Designing a minibinder against a bacterial endonuclease/exonuclease/phosphatase family protein

The target was a bacterial protein of the endonuclease/exonuclease/phosphatase family.

Target sequence: MSHERFTTSREVYHRIRWDERFDPREFIIGYDTHDEVMAEMPFTAFVPDGEIPWHRVWYFKRRQQVVWDRRERLDLLAPPQHASP

Starting binder: SARRRAEEIMRRLRAQEEKMLAEIKDERLRRRLRRLFEEAYRRLEEAGRRGASVEELERIVIDYFVHIMIRVSEAGVEYPPEEGRRFMSRIAQ

The predicted pose of the binder on its target:
């Protein structure tokens, strides 16, 4: 864990779920539906390790802002000490 | 002091470890979780000695708890979300 690597969708999910500093109700999960069309669902409706495999989770939004994106390798949830504007 | 805060966090993490492992029968999973808890204790102790900020100490335990919960989820073991969030809330105090 000494070298920076890109956070997986599973790691992002569990960070949001277990870190009380995040409100899960503010988050949306974007995933691939096989038809090359992205679908979205509330974070609270997503079932970890369920029907939607982790590799089909492409992004997370917080308050309508994309905060993690697999394609763009964007991660705004990476933990600074005090701020993540 | 950072050392005192780290010791408090480790004490609470040990209590959480005992509670979690009491419900897990899979010896392979138990050993894997123990290694993660042990790494967390080492990191917290070292950070406390360095005078790390409260935010850094909380960051360490959150990161390890996330990885612990990933292993639990991979094994198909259900863990109540309210219990995990309650533990995290107590760390933030």
């Amino acid at each position: 864990m000494s070298h920076e690597r890109f956070t997986t969708s599973r790691e992002v999910y569990h960070r949001i779920r277990w870190d009380e500093r995040f409100d899960p109700r503010e988050f949306i999960i974007g995933y691939d539906t096989h038809d090359e069309v992205m679908a979205e669902m509330p974070f609270t409706a997503f079932v970890p390790d369920g029907e939607i495999p982790w590799h089909r989770v492409w992004y997370f939004k917080r308050r309508q802002q994309v905060v993690w994106d697999r394609r763009e390798r964007l991660d705004l949830l990476a933990p600074p000490q005090h701020a993540s504007p | 002091s950072a050392r005192r805060r780290a010791e408090e966090i480790m004490r609470r993490l040990r209590a959480q470890e005992e509670k979690m492992l009491a419900e897990i029968k899979d010896e392979r999973l138990r050993r894997r979780l123990r290694r993660l808890f042990e790494e967390a204790y080492r990191r917290l102790e070292e950070a406390g000695r360095r005078g790390a900020s409260v935010e850094e100490l909380e960051r360490i335990v959150i990161d390890y708890f996330v990885h612990i919960m990933i292993r639990v989820s991979e094994a198909g073991v259900e863990y109540p979300p309210e219990e995990g969030r309650r533990f995290m809330s107590r760390i933030a105090q």

All structures and binding effects were computed, not measured.

The first design carried Glu55→Asp in the binder's third helix, where the glutamate had no steady contact with the target. The predicted verdict was an equivalent binder. The shorter aspartate made no lasting contact either, and the starting binder remained the parent sequence, the best so far and the base for the next swap.

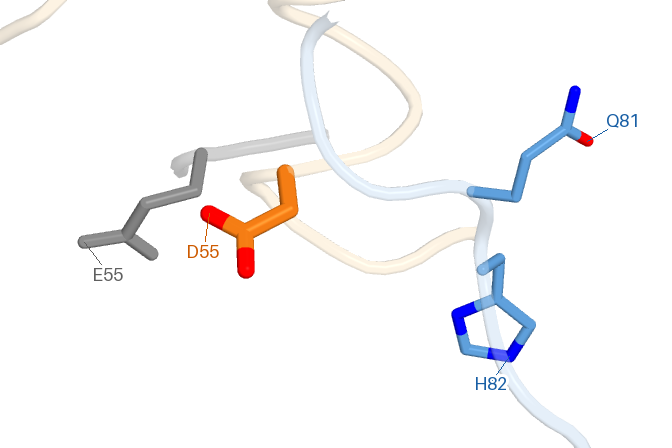
Glu55→Asp near target Gln81 and His82, with the old side chain in gray, the new one in orange and target residues in blue. Only one of the repeated predictions is pictured each time, with dashes for its possible hydrogen bonds; the text counts only contacts that most of the models share.

Glu74→Asp shortened a third-helix glutamate that lay against target Arg10 and formed a salt bridge with it. With this swap, the binder ended up with worse predicted binding and no reliable pose. Aspartate keeps the charge but is one carbon shorter, so the salt bridge may have depended on reach.

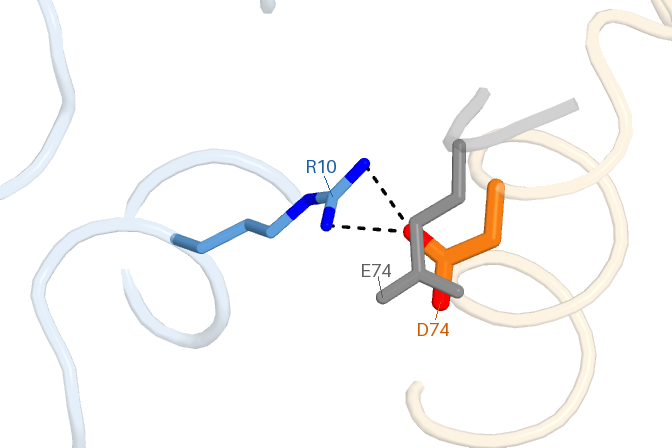
Glu74→Asp beside target Arg10.

Glu56→Asp made the same change at a third-helix residue that only grazed target Gln81. This variant was predicted to bind about as well as the parent sequence. Asp56 had no steady partner, while binder Tyr79 settled against target Trp18. The brush with Gln81 was probably worth little.

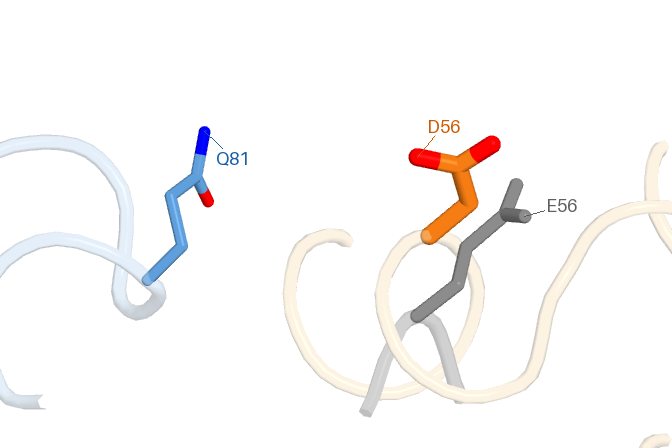
Glu56→Asp near target Gln81.

His67→Val replaced a third-helix histidine that rested on target Glu11. The computed binding call was a loss, and the binder could not be placed with confidence. Valine is shorter, cannot hydrogen bond through its side chain and is not especially comfortable in a helix, any of which might have mattered.

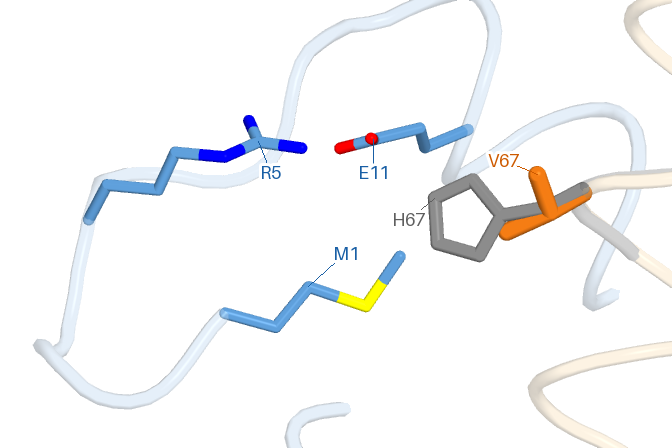
His67→Val laid onto the parent's pose, with target Met1, Arg5 and Glu11.

Pro80→Arg changed a binder loop residue at the edge of target Trp18. The predicted verdict was a comparable binder. Arginine only skimmed the ring, as proline had, suggesting that its length and charge found nothing useful there.

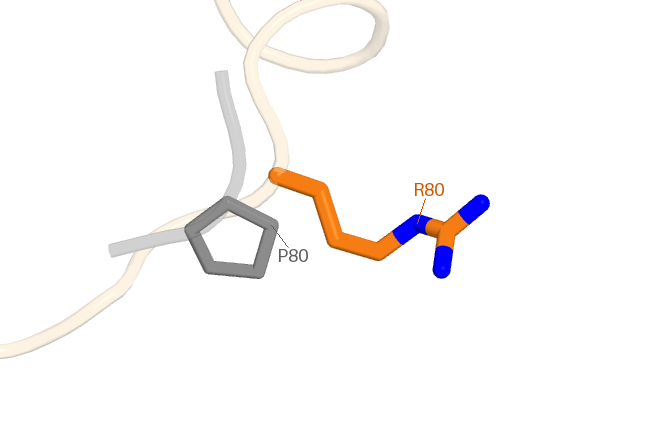
Pro80→Arg, with no target residue close enough to draw.

The next design paired Glu58→Gln with Glu74→Trp in the third helix. Glu58 had no steady partner, whereas Glu74 held the salt bridge to target Arg10. With these two, the binder ended up binding worse in the prediction and had no dependable pose. The swaps were not separated, but trading the salt bridge for a bulky neutral ring seemed the likelier cause, given that even aspartate had fared poorly at 74.

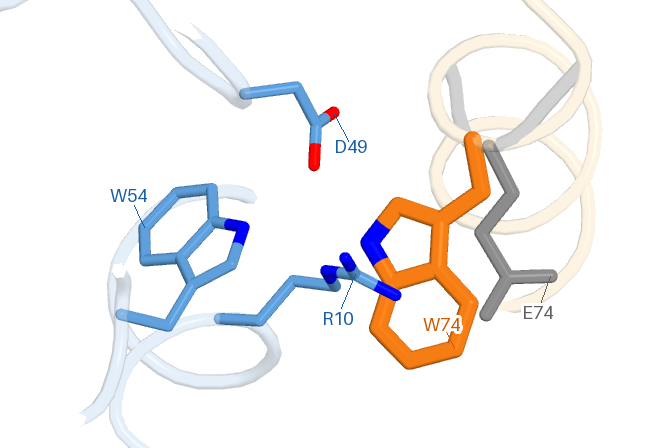
Glu74→Trp laid onto the parent's pose, with target Arg10, Asp49 and Trp54.

Glu58→Asp came with Ile70→Ala, which trimmed a third-helix side chain nestled against target Arg10, Glu11 and His14. The variant was expected to bind about as well as the parent sequence. Its pose shifted, leaving Ala70 against Arg10 and Glu11, and Asp58 near the like charge of target Glu20. Binder Met69 reached target His14, binder Arg71 exchanged an awkward approach to Arg10 for a salt bridge with Glu11, and binder Ser73 gained a backbone hydrogen bond with Arg10. These gains may have offset the loss of binder Glu74's salt bridge and of binder Pro81's contact with target Trp18.

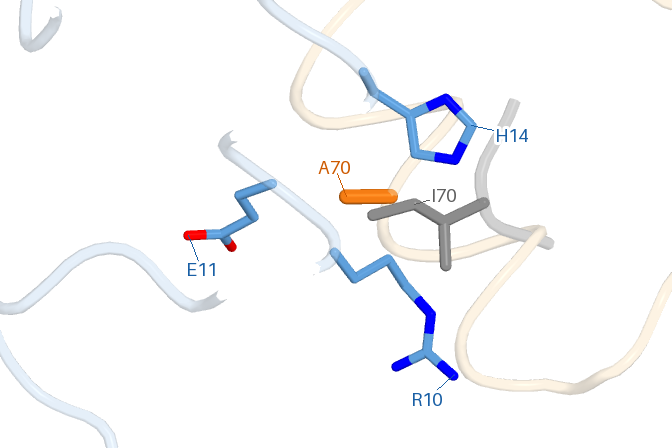
Ile70→Ala with target Arg10, Glu11 and His14.

Met69→Trp enlarged a third-helix residue that leaned on target Trp18. The modelled binding call was a loss, with no trustworthy placement on the target. Methionine can bend to fit the face of an aromatic ring, and a rigid double ring probably could not fit the same space.

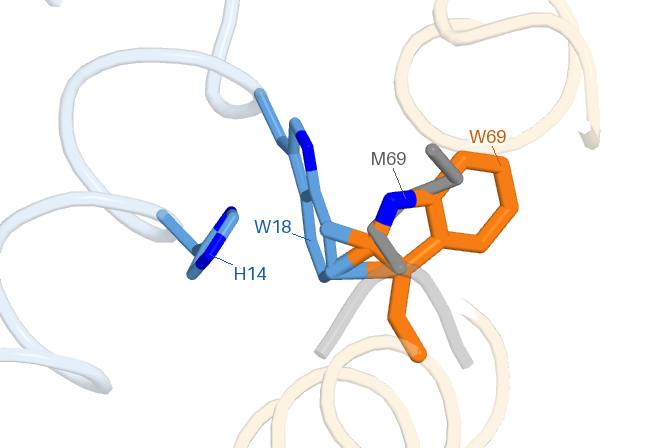
Met69→Trp beside target His14 and Trp18.

Glu55→Ala and Ser73→Glu were tried together in the third helix. Glu55 had no steady contact, while Ser73 hydrogen bonded to target Asp49. The computed verdict was an equivalent binder. Ala55 stayed free, but Glu73 formed a salt bridge with target Arg10, hydrogen bonded to target His14, and lay against that histidine and target Pro48. Binder Tyr64 also met target Met1, and binder Arg71 was no longer close to Arg10. Glu73 sat near the negative Asp49, however, and repulsion may have cancelled the benefits.

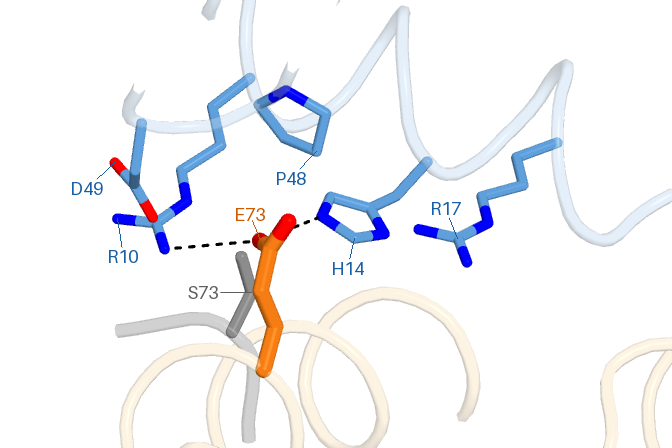
Ser73→Glu among target Arg10, His14, Arg17, Pro48 and Asp49.

Glu58→Asp was then made alone, shortening a side chain with no regular partner. Here the binder ended up with about the same predicted binding as before. Asp58 also lacked a steady contact, which suggested that the earlier shift in pose owed more to Ile70→Ala.

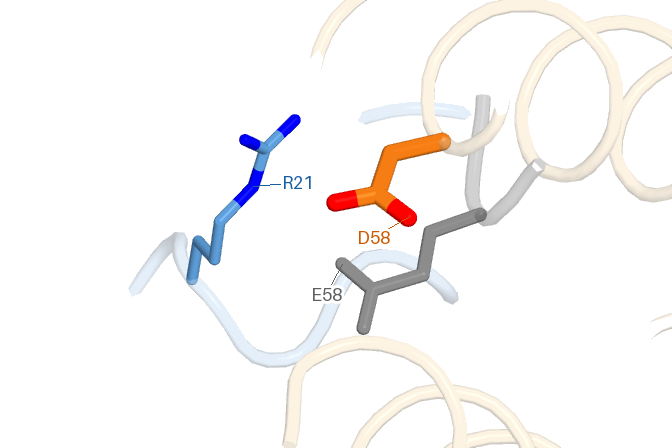
Glu58→Asp near target Arg21.

Glu56→Leu put a hydrophobic side chain where glutamate had brushed target Gln81. The variant was predicted to bind about as well as the parent sequence. Leucine found no lasting contact, so neither charge nor shape seemed to count for much here.

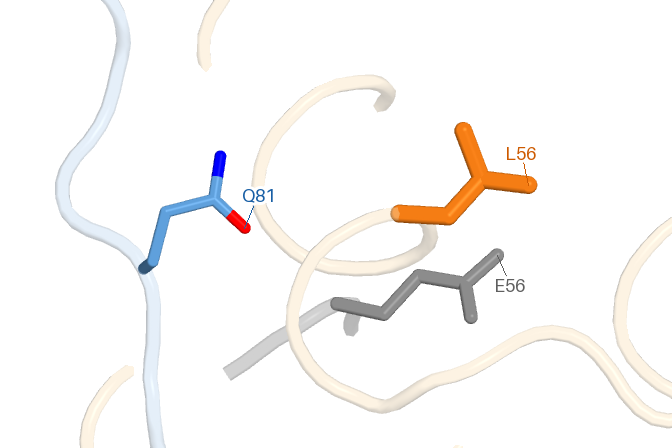
Glu56→Leu near target Gln81.

Ser73→Asp replaced the hydroxyl that bonded to target Asp49 with a short acid. The predicted binding call was a loss, and no convincing pose emerged. Charge alone was an incomplete explanation, since glutamate had been tolerated here alongside Glu55→Ala. Aspartate may have met the same repulsion from Asp49 without the reach to gain target Arg10 and His14 in return.

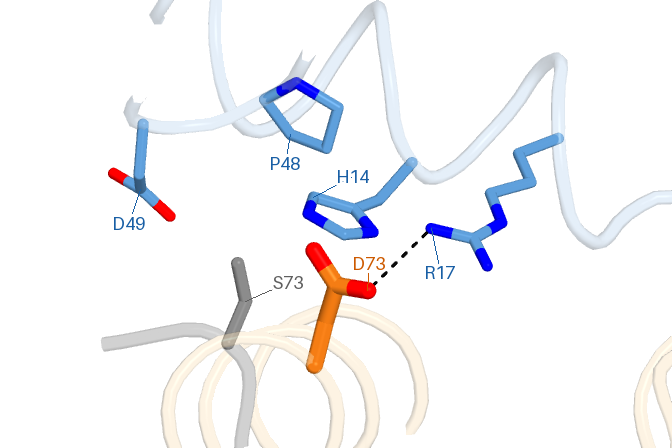
Ser73→Asp with target His14, Arg17, Pro48 and Asp49.

Ile70→Glu introduced a charge where isoleucine sat against target Arg10, Glu11 and His14. The modelled verdict was an impaired binder, whose position on the target was uncertain. Alanine had been tolerated in a paired swap, so lost bulk was a less likely cause than a partly buried acid next to Glu11.

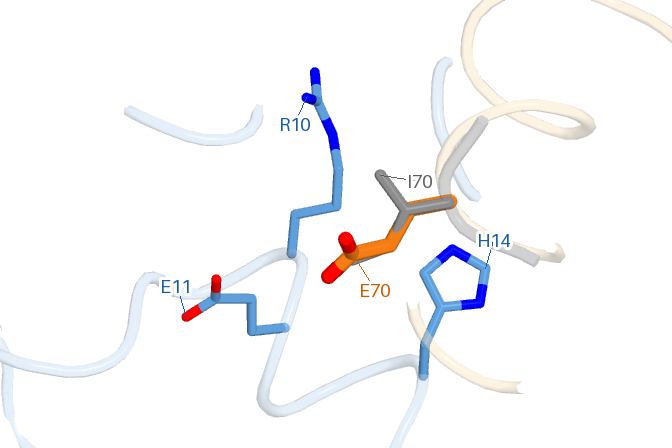
Ile70→Glu with target Arg10, Glu11 and His14.

One helical turn earlier, Val66→Asp changed a residue tucked against target His14 and Arg15. With this swap, the binder ended up with weaker predicted binding and no reliable pose. Despite the nearby arginine, stripping water from an aspartate probably cost too much in a spot that suited nonpolar packing.

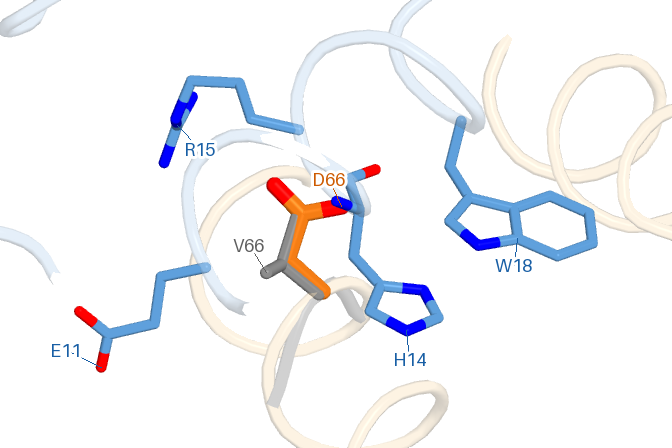
Val66→Asp laid onto the parent's pose, with target Glu11, His14, Arg15 and Trp18.

Glu56→Leu and Met69→Tyr together altered the light touch on target Gln81 and the packing against target Trp18. The variant was computed to bind worse and could not be positioned with confidence. Because Glu56→Leu had been neutral alone, tyrosine was the likely cause. Like tryptophan, it put a stiff ring where a flexible chain had fitted.

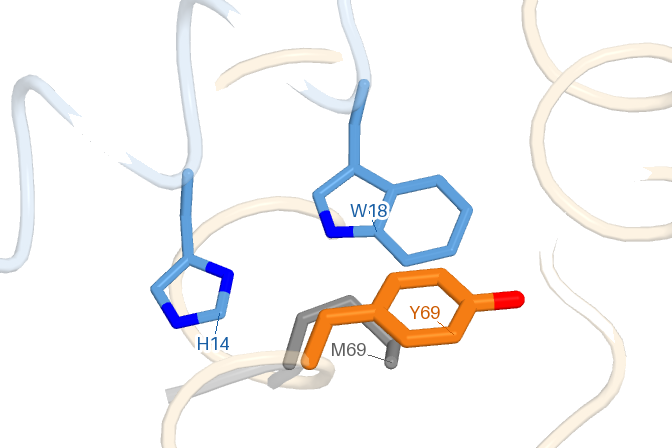
Met69→Tyr beside target His14 and Trp18.

Asp63→Arg, still on the starting binder, reversed the charge of a third-helix residue that formed a salt bridge with target Arg15. The predicted binding call was a gain, and this design became the parent sequence. The local contacts did not explain it, since the bridge was gone and Arg63 lay near the positive Arg5 of the target. The pose shifted, though, bringing binder Ile62 against target Arg15 and binder Arg85 against target Glu20. That new seating may have outweighed the lost charge pair.

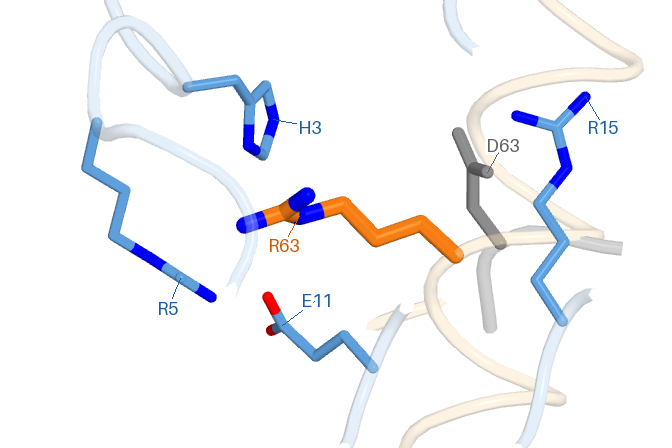
Asp63→Arg with target His3, Arg5, Glu11 and Arg15.

The next design added Phe65→Tyr in the third helix and Met88→Leu in the fourth. In the parent sequence, Phe65 only grazed target Trp18, while Met88 lay against target Trp18 and Asp19. The predicted verdict was a greatly improved binder, and both swaps were carried forward. Tyr65 still made only glancing contact, and Leu88 kept just Asp19. Binder Arg85 now pressed against target Arg17, despite their like charges, and formed a backbone-to-backbone hydrogen bond with target Glu20, while binder Ser73 lost its bond to target Asp49. A closer fit of the fourth helix was a plausible reason, but neither swap could be credited alone.

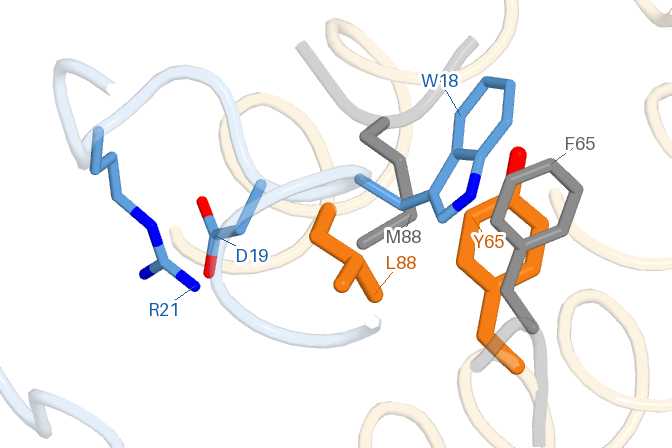
Met88→Leu and Phe65→Tyr with target Trp18, Asp19 and Arg21.

Glu8→Ala changed a residue in the binder's first helix that had no steady target contact. With it, the binder ended up binding better in the prediction, and the swap joined the parent sequence. Ala8 had no steady partner either, so contacts offered no explanation. Alanine favors helices and might have steadied the binder's own fold.

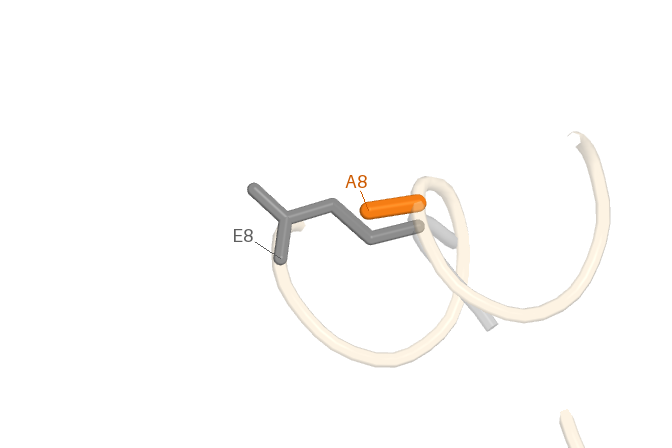
Glu8→Ala, with no target residue close enough to draw.

Arg59→Ser shortened a third-helix residue that lay along target Pro79 and Gln81 and hydrogen bonded to the backbone of target Pro80. The variant was predicted to bind about as well, and the parent sequence stayed as it was. Serine kept only the Pro79 contact, suggesting that the rest of this hold on the target's tail added little.

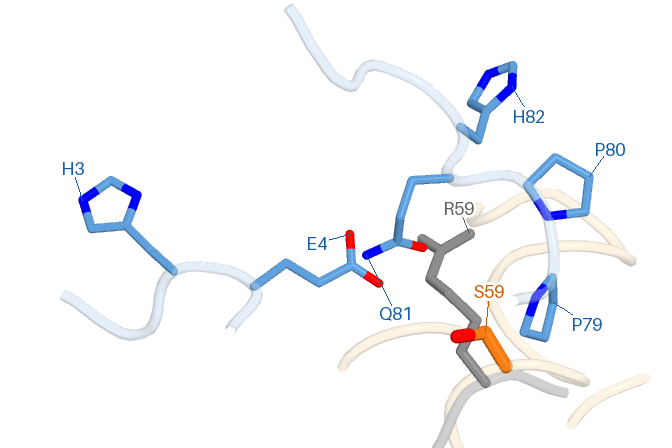
Arg59→Ser with target His3, Glu4, Pro79, Pro80, Gln81 and His82.

The best design overall carried Glu8→Ala, Asp63→Arg, Phe65→Tyr and Met88→Leu. It was predicted to bind far better than the starting binder, with a confidently modelled interface.

Final binder: SARRRAEAIMRRLRAQEEKMLAEIKDERLRRRLRRLFEEAYRRLEEAGRRGASVEELERIVIRYYVHIMIRVSEAGVEYPPEEGRRFLSRIAQ

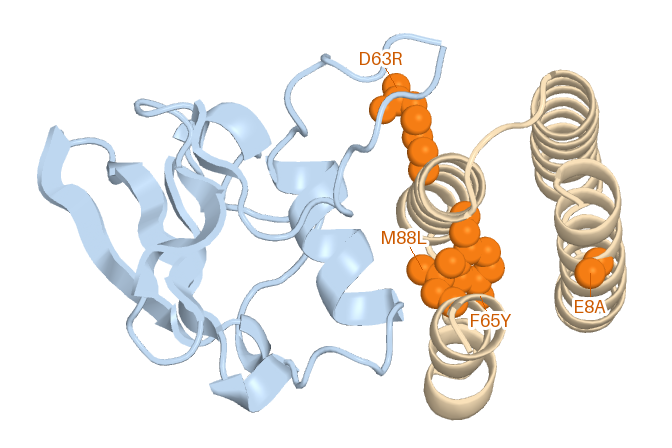
The whole final complex, with the target in pale blue, the binder in pale orange and side chains that differ from the start as orange spheres.

Against this target, the predictions favored a binder whose third helix followed target Arg10, Glu11, His14, Arg15 and Trp18. The middle of that helix suited nonpolar side chains, with binder Ile62, Val66 and Ile70 against the target helix and a flexible Met69 on Trp18. Polar residues flanked them. In the final complex, binder His67 hydrogen bonded to Glu11, binder Arg63 formed a salt bridge with the same residue, and binder Glu74 had the charge and length to pair with Arg10.

The favored design also held the target's following loop, although these contacts were not tested one by one. Binder Arg85 hydrogen bonded to the backbone of target Ile16, Arg17, Asp19 and Phe22, a job suited to a long side chain rich in donors. Binder Leu88 rested on Asp19, the small polar Ser89 bonded to target Glu20, and Glu58 paired with target Arg21.

The predictions favored keeping binder Arg63, Ala8 and the Tyr65 and Leu88 pair. They went against acids at binder positions 66 and 70, aromatic rings at 69, valine at 67, aspartate at 73 and either replacement tried for Glu74. Single swaps at 55, 56, 58, 59 and 80 changed little, making those the positions where the predictions left the most freedom.